# Editing a nanobody against the 13 kDa ribonucleoprotein-associated protein

The nanobody covers a patch of the 13 kDa ribonucleoprotein-associated protein where helices meet loops and a strand, and where exposed hydrophobic side chains lie among charged ones. All structures and outcomes here are computed rather than measured, with each edit's effect inferred from a predicted interface.

Target sequence: MSAPNPKAFPLADANLTNQILDLVQQAGQYKQLKKGANEATKTLNRGIAEFIVLTADTEPIEILLHLPLLCEDKNVPYVFVPSKTALGRACDVTRPVIACSVTTNEARELQSQIETIKRKIETLLI

Starting nanobody: QVQLQESGGGLVQAGGSLRLSCAASGYTFGITIMGWYRQAPGKEREFVAAITTDGYPLYADSVKGRFTISRDNAKNTVYLQMNSLKPEDTAVYYCAAFDLSGLDIESYWGQGTQVTVSS

Here is the predicted structure of the unmutated complex.
Amino acid sequence: MSAPNPKAFPLADANLTNQILDLVQQAGQYKQLKKGANEATKTLNRGIAEFIVLTADTEPIEILLHLPLLCEDKNVPYVFVPSKTALGRACDVTRPVIACSVTTNEARELQSQIETIKRKIETLLI
Amino acid sequence: QVQLQESGGGLVQAGGSLRLSCAASGYTFGITIMGWYRQAPGKEREFVAAITTDGYPLYADSVKGRFTISRDNAKNTVYLQMNSLKPEDTAVYYCAAFDLSGLDIESYWGQGTQVTVSS
């Protein structure tokens, strides 16, 4: 097992990963989730992304790296989790998912959890 | 199925320039990123440059400022202008295309073109 890819920065630890994946699953139930790298990019360009989740085991990792740069341009938090298979299950699909976007919702039912995760991600990006 | 055809490799003296081209054909609807990797003998394949359909470029630190990637979306063709070439740029350069329209990645690779930079 090779070391984590240093380009996958910031990488959530196991505890934060579990919290992120749980929130992703809930976001899907509230229709606040877009799955896939293209869909995530669209949410950033449309200004509806709350935060972006990327996967560290995507090969080659460089194909995801325009997303961190776009997130930085848009001032949107982003974080890597270790496994695209695990992200896929959190997204309620049977296939791996390399990236996803948790989006805004007028109902704001998840807003407290979203803000908590955003703060945690922001501490990693320092 | 996507096929990639590279051209433009060759032998050049240090300080010189080359322009690589890569045309994609077949089912290219979902191709979102195209770019270049390179592999020198005895070394791992390494990232050189990539560009999105929107024209957003990414470069490896080792080539930034010397190489320029560009794209003609109408032709599904990507170009790599390599200036100020150094002997350490000697490698087989592989065109790559990535379909990110789905949930996971689908990747396609060319056969490679040799670039040799003599001192």

Numbering is sequential along each chain, with no antibody scheme applied. At the start, binder Ile33 (CDR1), Tyr37 and Phe47 (framework), Tyr56 and Leu58 (CDR2), and Phe98, Leu100 and Ile105 (CDR3) cover the largely helical stretch from target Pro60 to Leu69. Also in CDR3, Leu103 lies against target Lys35, Val93 and Val97, and Asp104 forms a salt bridge with target Lys84.

## Step 1: Y56I+P57T

In the prediction, Y56I+P57T seems to help. Binder Tyr56 rests against target His66 and Leu69, whereas the smaller Ile56 keeps only His66. Thr57 grazes target Leu69, where proline had no steady contact. Binder Ile33 also gains packing with target His66, and binder Tyr37 with target Glu62, so the nanobody may sit more snugly on the helix. Both edits carry forward into the current lead.

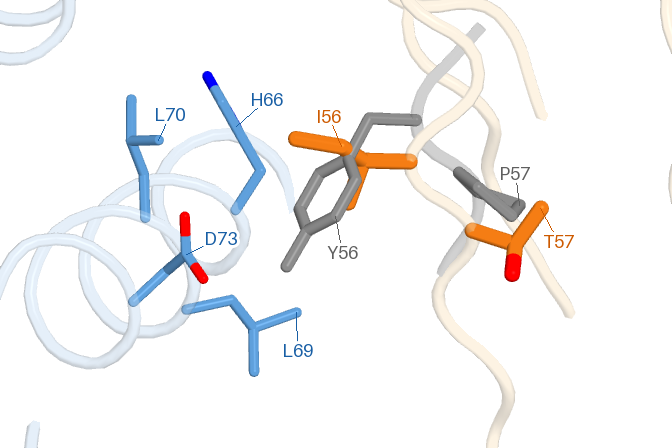
Y56I+P57T near target His66, Leu69, Leu70 and Asp73, with old side chains in gray, new ones in orange and target residues in blue. In every panel, a dashed line is a polar contact in that particular model; a bond that most other predictions lack is treated as absent in the text.

## Step 2: G30S+T53I

Modelled binding after G30S+T53I moves neither up nor down from the current lead. Neither position 30 in CDR1 nor position 53 in CDR2 makes lasting contact with the target, before or after, which probably explains the tolerance. The edits are not kept.

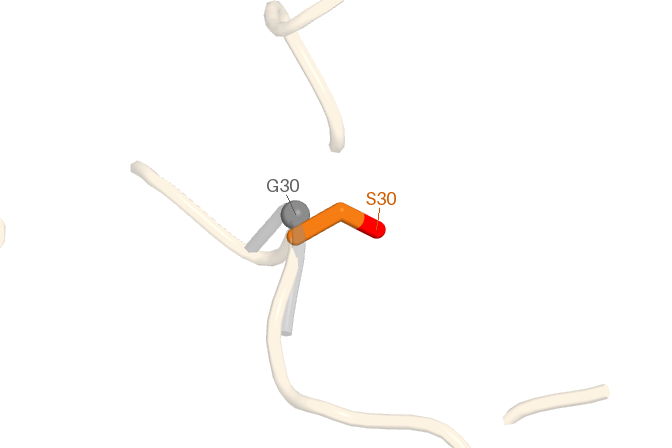
G30S, with no target residue close enough to be drawn.

## Step 3: T57V+L58H

Computationally, the binder carrying T57V+L58H binds less well than the current lead. Binder Leu58 spans target Leu65 and Leu69, but His58 reaches only Leu65, and Val57 loses threonine's light touch on Leu69. Binder Tyr37 also stops packing against target Glu62. A polar ring may be a poor partner for two leucines, and the pair is dropped.

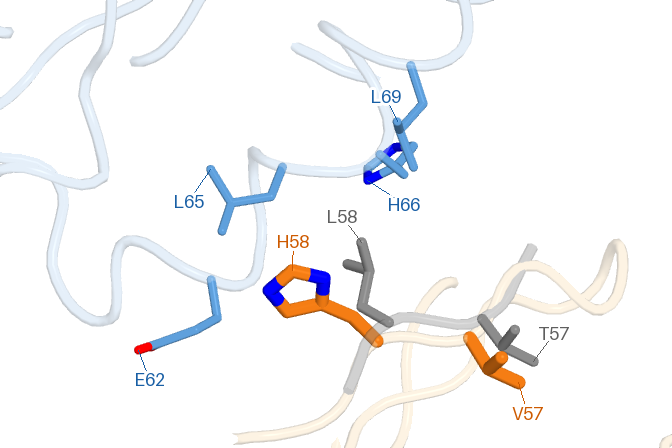
T57V+L58H beside target Glu62, Leu65, His66 and Leu69.

## Step 4: I56R+L103G+D104S

I56R+L103G+D104S is predicted to hurt badly and is discarded. The nanobody can no longer be placed reliably, so its new contacts are unknown. Glycine removes the side chain that covered target Lys35, Val93, Arg95 and Val97, serine removes the charge paired with target Lys84, and arginine replaces a hydrophobic partner of target His66. Any of these could contribute.

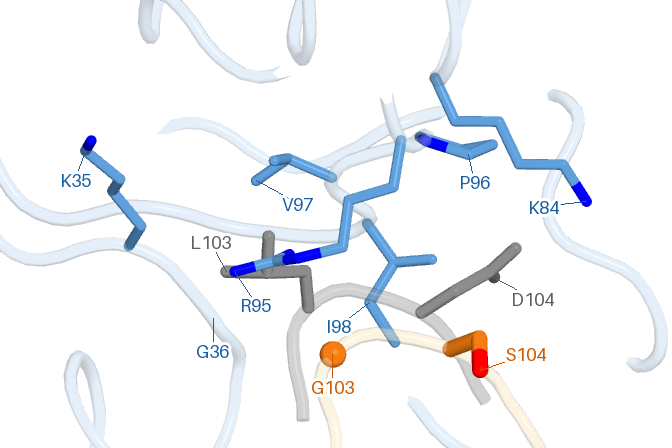
L103G+D104S with target Lys35, Lys84 and Arg95 through Ile98.

## Step 5: L100V+L103I

After L100V+L103I, predicted binding falls far below the current lead, which stays. Val100 still meets target Ala37 and adds a backbone hydrogen bond with Asn38. Ile103 keeps most of leucine's contacts but loses target Arg95. Packing also lapses between binder Ile33 and target His66, and between binder Asp104 and target Lys84. Both new residues branch next to the backbone, which may shift CDR3.

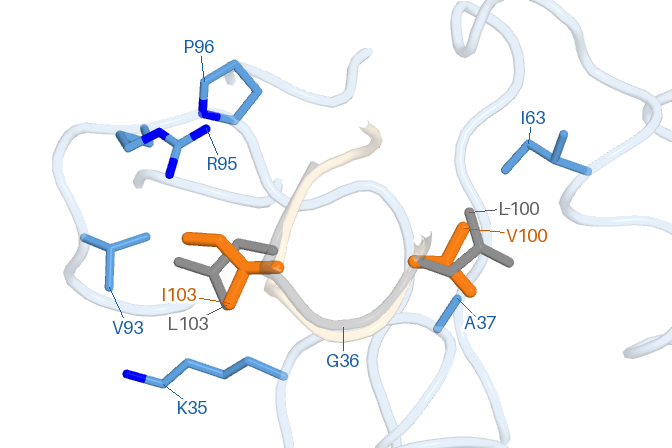
L100V+L103I near target Lys35, Ala37, Ile63, Val93 and Arg95.

## Step 6: I56L+G102Y+I105R

The I56L+G102Y+I105R binder is computed to bind far less well than the current lead and is set aside. Leu56 retains target His66, although binder Ile33 loses it, and Tyr102 in CDR3 only skims the surface, as glycine did. Arg105 keeps target Ile63 and hydrogen-bonds to the backbone of Glu59, but brings a positive charge close to target Lys84. Repulsion there may outweigh the new bond.

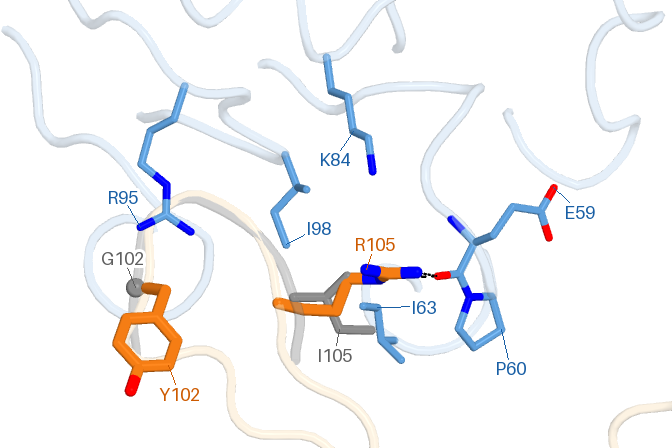
G102Y+I105R near target Glu59, Ile63, Lys84 and Arg95.

## Step 7: T52L+I105F

T52L+I105F seems to hurt in the model and is not adopted. In CDR2, Leu52 meets target His66 just as threonine did. Phe105 spreads beyond target Ile63 to Thr58, Pro60 and Ile98, while neighbouring binder Asp104 loses its packing against target Lys84. The ring may win its extra contacts at the expense of the loop's fit.

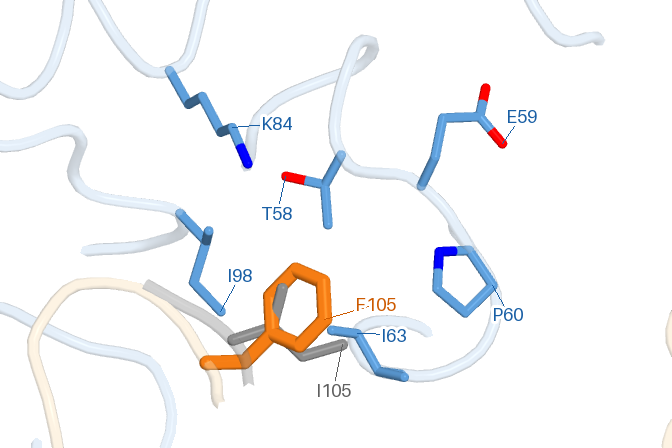
I105F among target Thr58, Pro60, Ile63, Lys84 and Ile98.

## Step 8: L100M+D104W

With L100M+D104W, modelled binding moves sharply downward, and the current lead stands. Met100 trades target Ala37 for Ile63, and Trp104 leans on target Arg95 in place of the salt bridge to Lys84. Binder Ile105 picks up target Ile98, but binder Ile33 and Tyr37 give back the packing gained in step 1. The missing charge pair is a plausible cause.

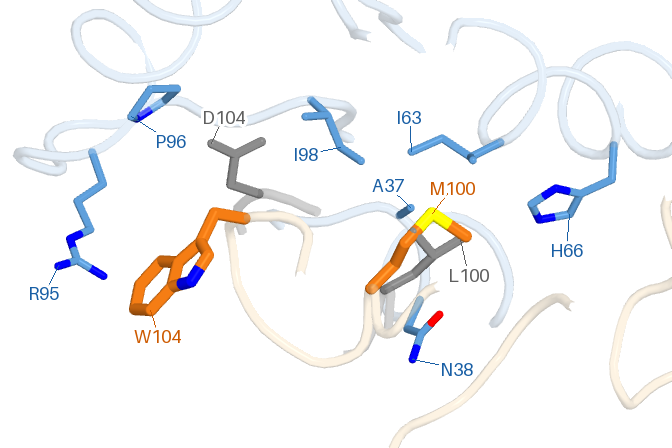
L100M+D104W near target Ala37, Ile63, Arg95 and Ile98.

## Step 9: I33R+L58F+S107R

By computation, I33R+L58F+S107R compares very unfavorably with the current lead and is dropped. Arg33 hydrogen-bonds to target His66 and the Ile63 backbone, Arg107 in CDR3 bonds to the target's Glu59 backbone, and Phe58 exchanges target Leu69 for Glu62. Despite some added packing elsewhere, binder Tyr37 loses both its hydrogen bond and its packing with target Glu62, and binder Thr52 leaves target His66. The larger side chains may displace contacts worth more than those they make.

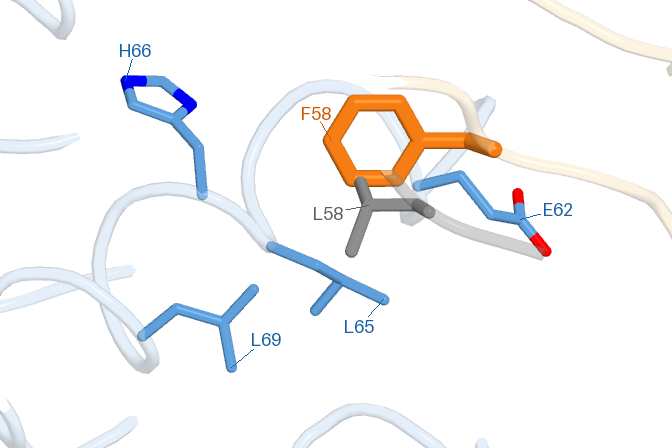
L58F beside target Glu62, Leu65, His66 and Leu69.

## Step 10: F29D+T53I+I105A

F29D+T53I+I105A is predicted to help greatly, and all three edits join the current lead. The contacts do not explain the gain. Binder positions 29 (CDR1) and 53 have no steady partner before or after, and Ala105 merely brushes target Ile63 and Ile98, where isoleucine lay against Ile63. A smaller residue might let CDR3 settle, and T53I showed no benefit alongside G30S, but no single edit can take the credit.

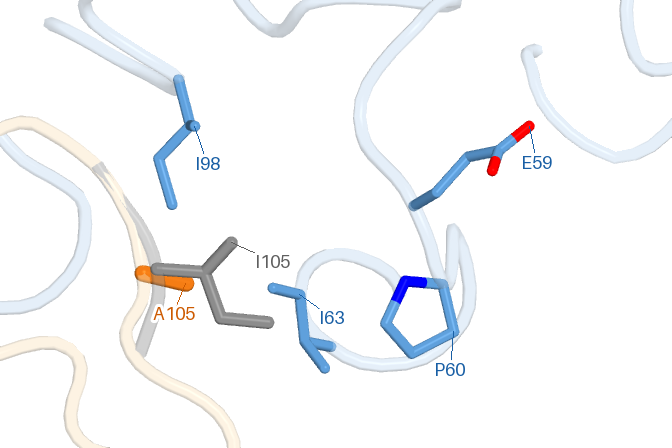
I105A near target Glu59, Pro60, Ile63 and Ile98.

## Step 11: L100A+G102N

Predicted binding after L100A+G102N drops far below the current lead, so neither edit stays. Binder Leu100 bridges target Ala37 and Ile63, which Ala100 can hardly reach. Asn102 grazes target Gly36 and Ala37, as glycine did. Neighbouring CDR3 contacts rearrange, and the hydrogen bond from binder Thr32 to target Asn38 disappears. Alanine probably leaves a hydrophobic space underfilled.

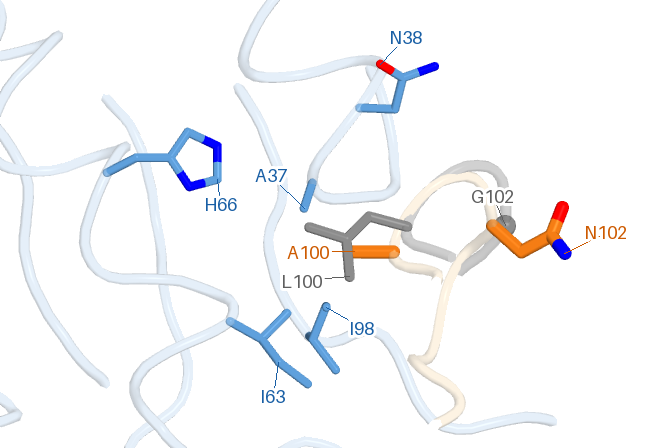
L100A+G102N near target Ala37, Asn38, Ile63 and Ile98.

## Step 12: I56N+L103I

The binder with I56N+L103I is expected to bind far less well than the current lead and is discarded. Polar Asn56 gives up isoleucine's contact with target His66. Ile103 keeps leucine's partners and adds target Arg95, yet binder Asp104 loses packing against target Lys84 and Ile98. The Lys84 packing also lapses in step 5, which suggests that Ile103 disturbs its neighbour.

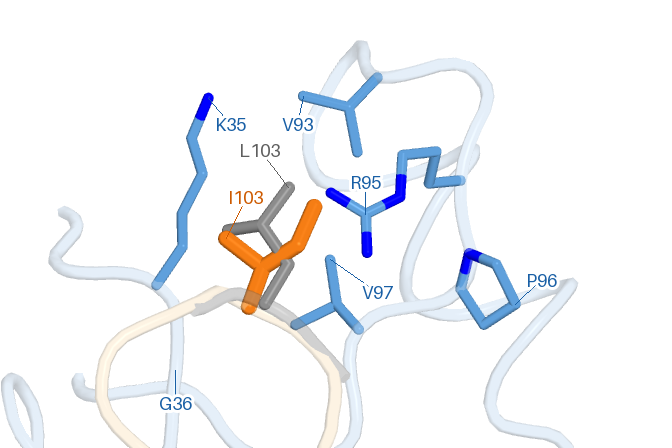
L103I against target Lys35, Val93, Arg95 and Val97.

## Step 13: L103W+D104F

In the model, L103W+D104F seems to hurt severely, and the current lead stays. Trp103 retains target Lys35, Val93 and Val97 and the backbone hydrogen bond with Ile98. Phe104 leaves target Lys84 and Ile98 for Arg95. As in step 8, an aromatic ring appears a poor substitute for the salt bridge, although tryptophan's bulk may also cost something.

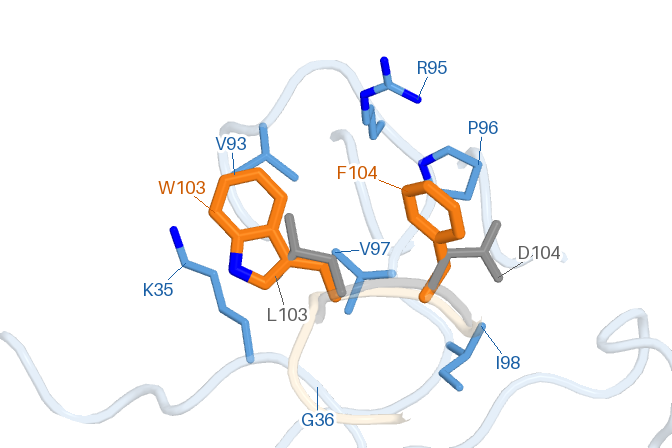
L103W+D104F near target Lys35, Val93, Arg95, Val97 and Ile98.

## Step 14: T52L+L103V

T52L+L103V sends computed binding steeply downward from the current lead and is not kept. The shorter Val103 no longer reaches target Val93. Leu52 holds on to target His66, but binder Ile56 loses it, and the hydrogen bonds from binder Thr32 and Tyr37 to target Asn38 and Glu62 both go. Too little reach at 103 and crowding at 52 are both plausible.

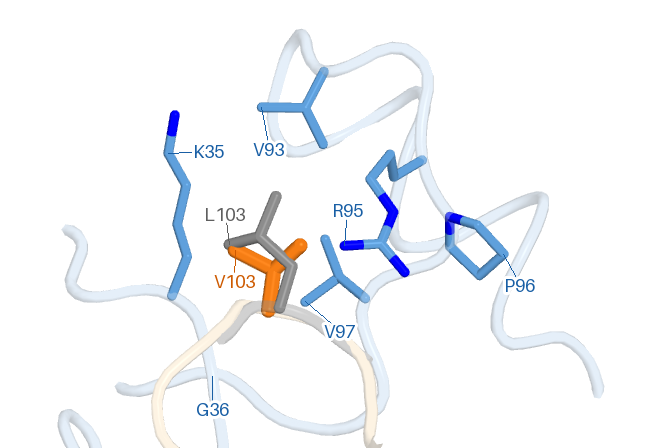
L103V near target Lys35, Val93 and Val97.

## Step 15: F98L+D104T+S107G

Computationally, the F98L+D104T+S107G binder fares far worse than the current lead and is dropped. Its position on the target is too uncertain to assign contacts. The edits remove the ring that covered target Pro60 and Ile63, the charge facing target Lys84, and serine's faint contact with Pro60. The first two seem the likelier causes.

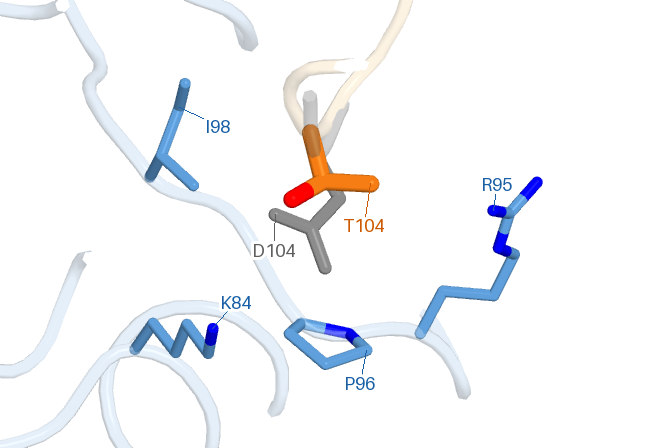
D104T with target Lys84, Arg95, Pro96 and Ile98.

## Step 16: S101H+L103Y+S107W

S101H+L103Y+S107W is predicted to hurt and is not adopted. In CDR3, His101 packs against and hydrogen-bonds to target Asn38, which serine only grazed, while binder Thr32 loses its own bond to that residue. Tyr103 keeps leucine's contacts, and Trp107 just skims target Glu59 instead of Pro60. With one hydrogen bond traded for another, the contacts give no clear reason for the decline.

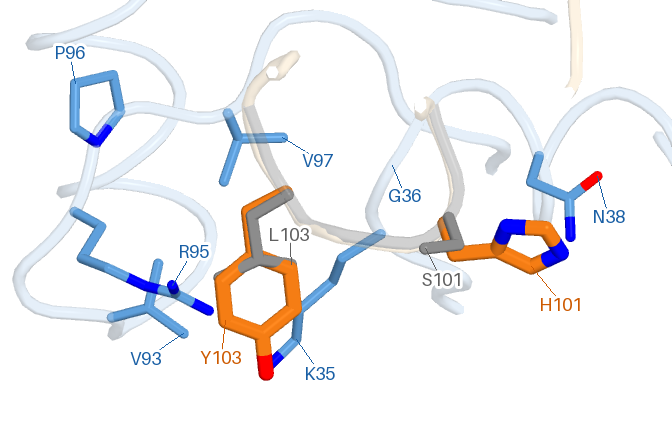
S101H+L103Y near target Lys35, Asn38, Val93 and Val97.

## Step 17: I33Y+T52Y+F98M

After I33Y+T52Y+F98M, modelled binding moves far below the current lead, which is retained. Tyr33 keeps target Ile63 but swaps His66 for Glu62. Tyr52 keeps target His66 and adds Ile63 and a hydrogen bond to the Glu62 backbone, while Met98 covers the same residues as phenylalanine. The contacts alone do not explain the loss, though two new rings may crowd the helix.

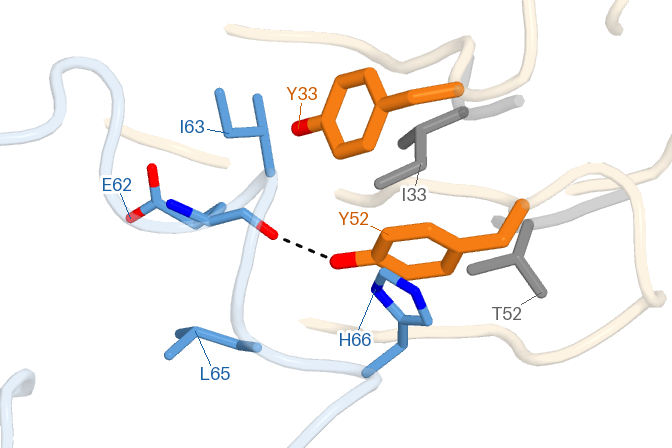
I33Y+T52Y beside target Glu62, Ile63, Leu65 and His66.

## Step 18: S101L+A105V

The binder carrying S101L+A105V is computed to bind comparably to the current lead, so the edits are not kept. Leu101 and Val105 turn glancing contacts with target Asn38 and Ile63 into packing, while binder Thr32 loses its hydrogen bond to Asn38. These gains and losses may cancel.

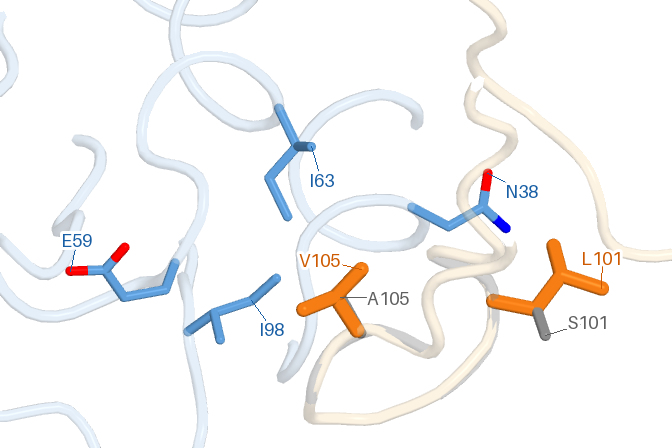
S101L+A105V near target Asn38, Glu59, Ile63 and Ile98.

## The design with F29D+T53I+Y56I+P57T+I105A

The best design combines the edits of steps 1 and 10. It is predicted to bind far better than the starting nanobody, and its interface is modelled with confidence.

Final nanobody: QVQLQESGGGLVQAGGSLRLSCAASGYTDGITIMGWYRQAPGKEREFVAAITIDGITLYADSVKGRFTISRDNAKNTVYLQMNSLKPEDTAVYYCAAFDLSGLDAESYWGQGTQVTVSS

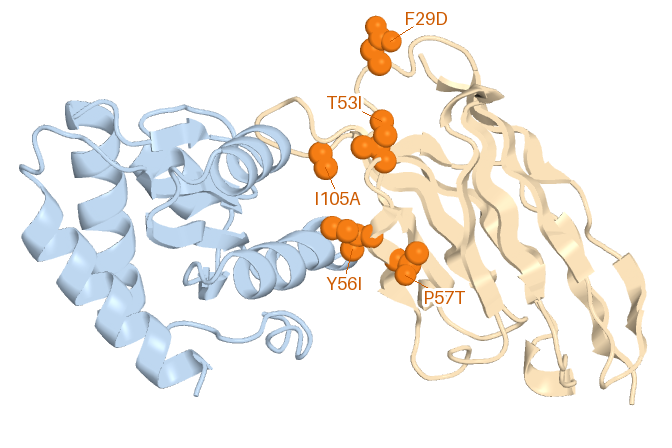
The whole final complex, with the target in pale blue, the binder in pale orange and side chains that differ from the start as orange spheres.

## What this target wants from a binder

Every step changes several residues, so preferences at single positions are inferences. In CDR3, the predictions favor Leu103 against target Lys35, Val93 and Val97, with its backbone bonded to Ile98, and a negatively charged Asp104 facing target Lys84. They also favor Leu100 across target Ala37 and Ile63, and aromatic Phe98 over target Pro60 and Ile63. Every variant replacing one of these four fares worse. Binder position 105 appears to suit a small side chain, either alanine or possibly valine.

Along the target helix, the predictions favor compact side chains: binder Ile33, Thr52 and Ile56 around target His66, and hydrophobic Leu58 against target Leu65. Framework Tyr37 and Phe47 hold target Glu62, and binder Thr32 hydrogen-bonds to target Asn38.

The predictions argue against a positive charge near target Lys84, bulky residues at binder positions 33, 52 and 105, and shortening or rebranching the CDR3 leucines. Extra hydrogen bonds and packing repeatedly bring no predicted benefit when established contacts are lost in exchange.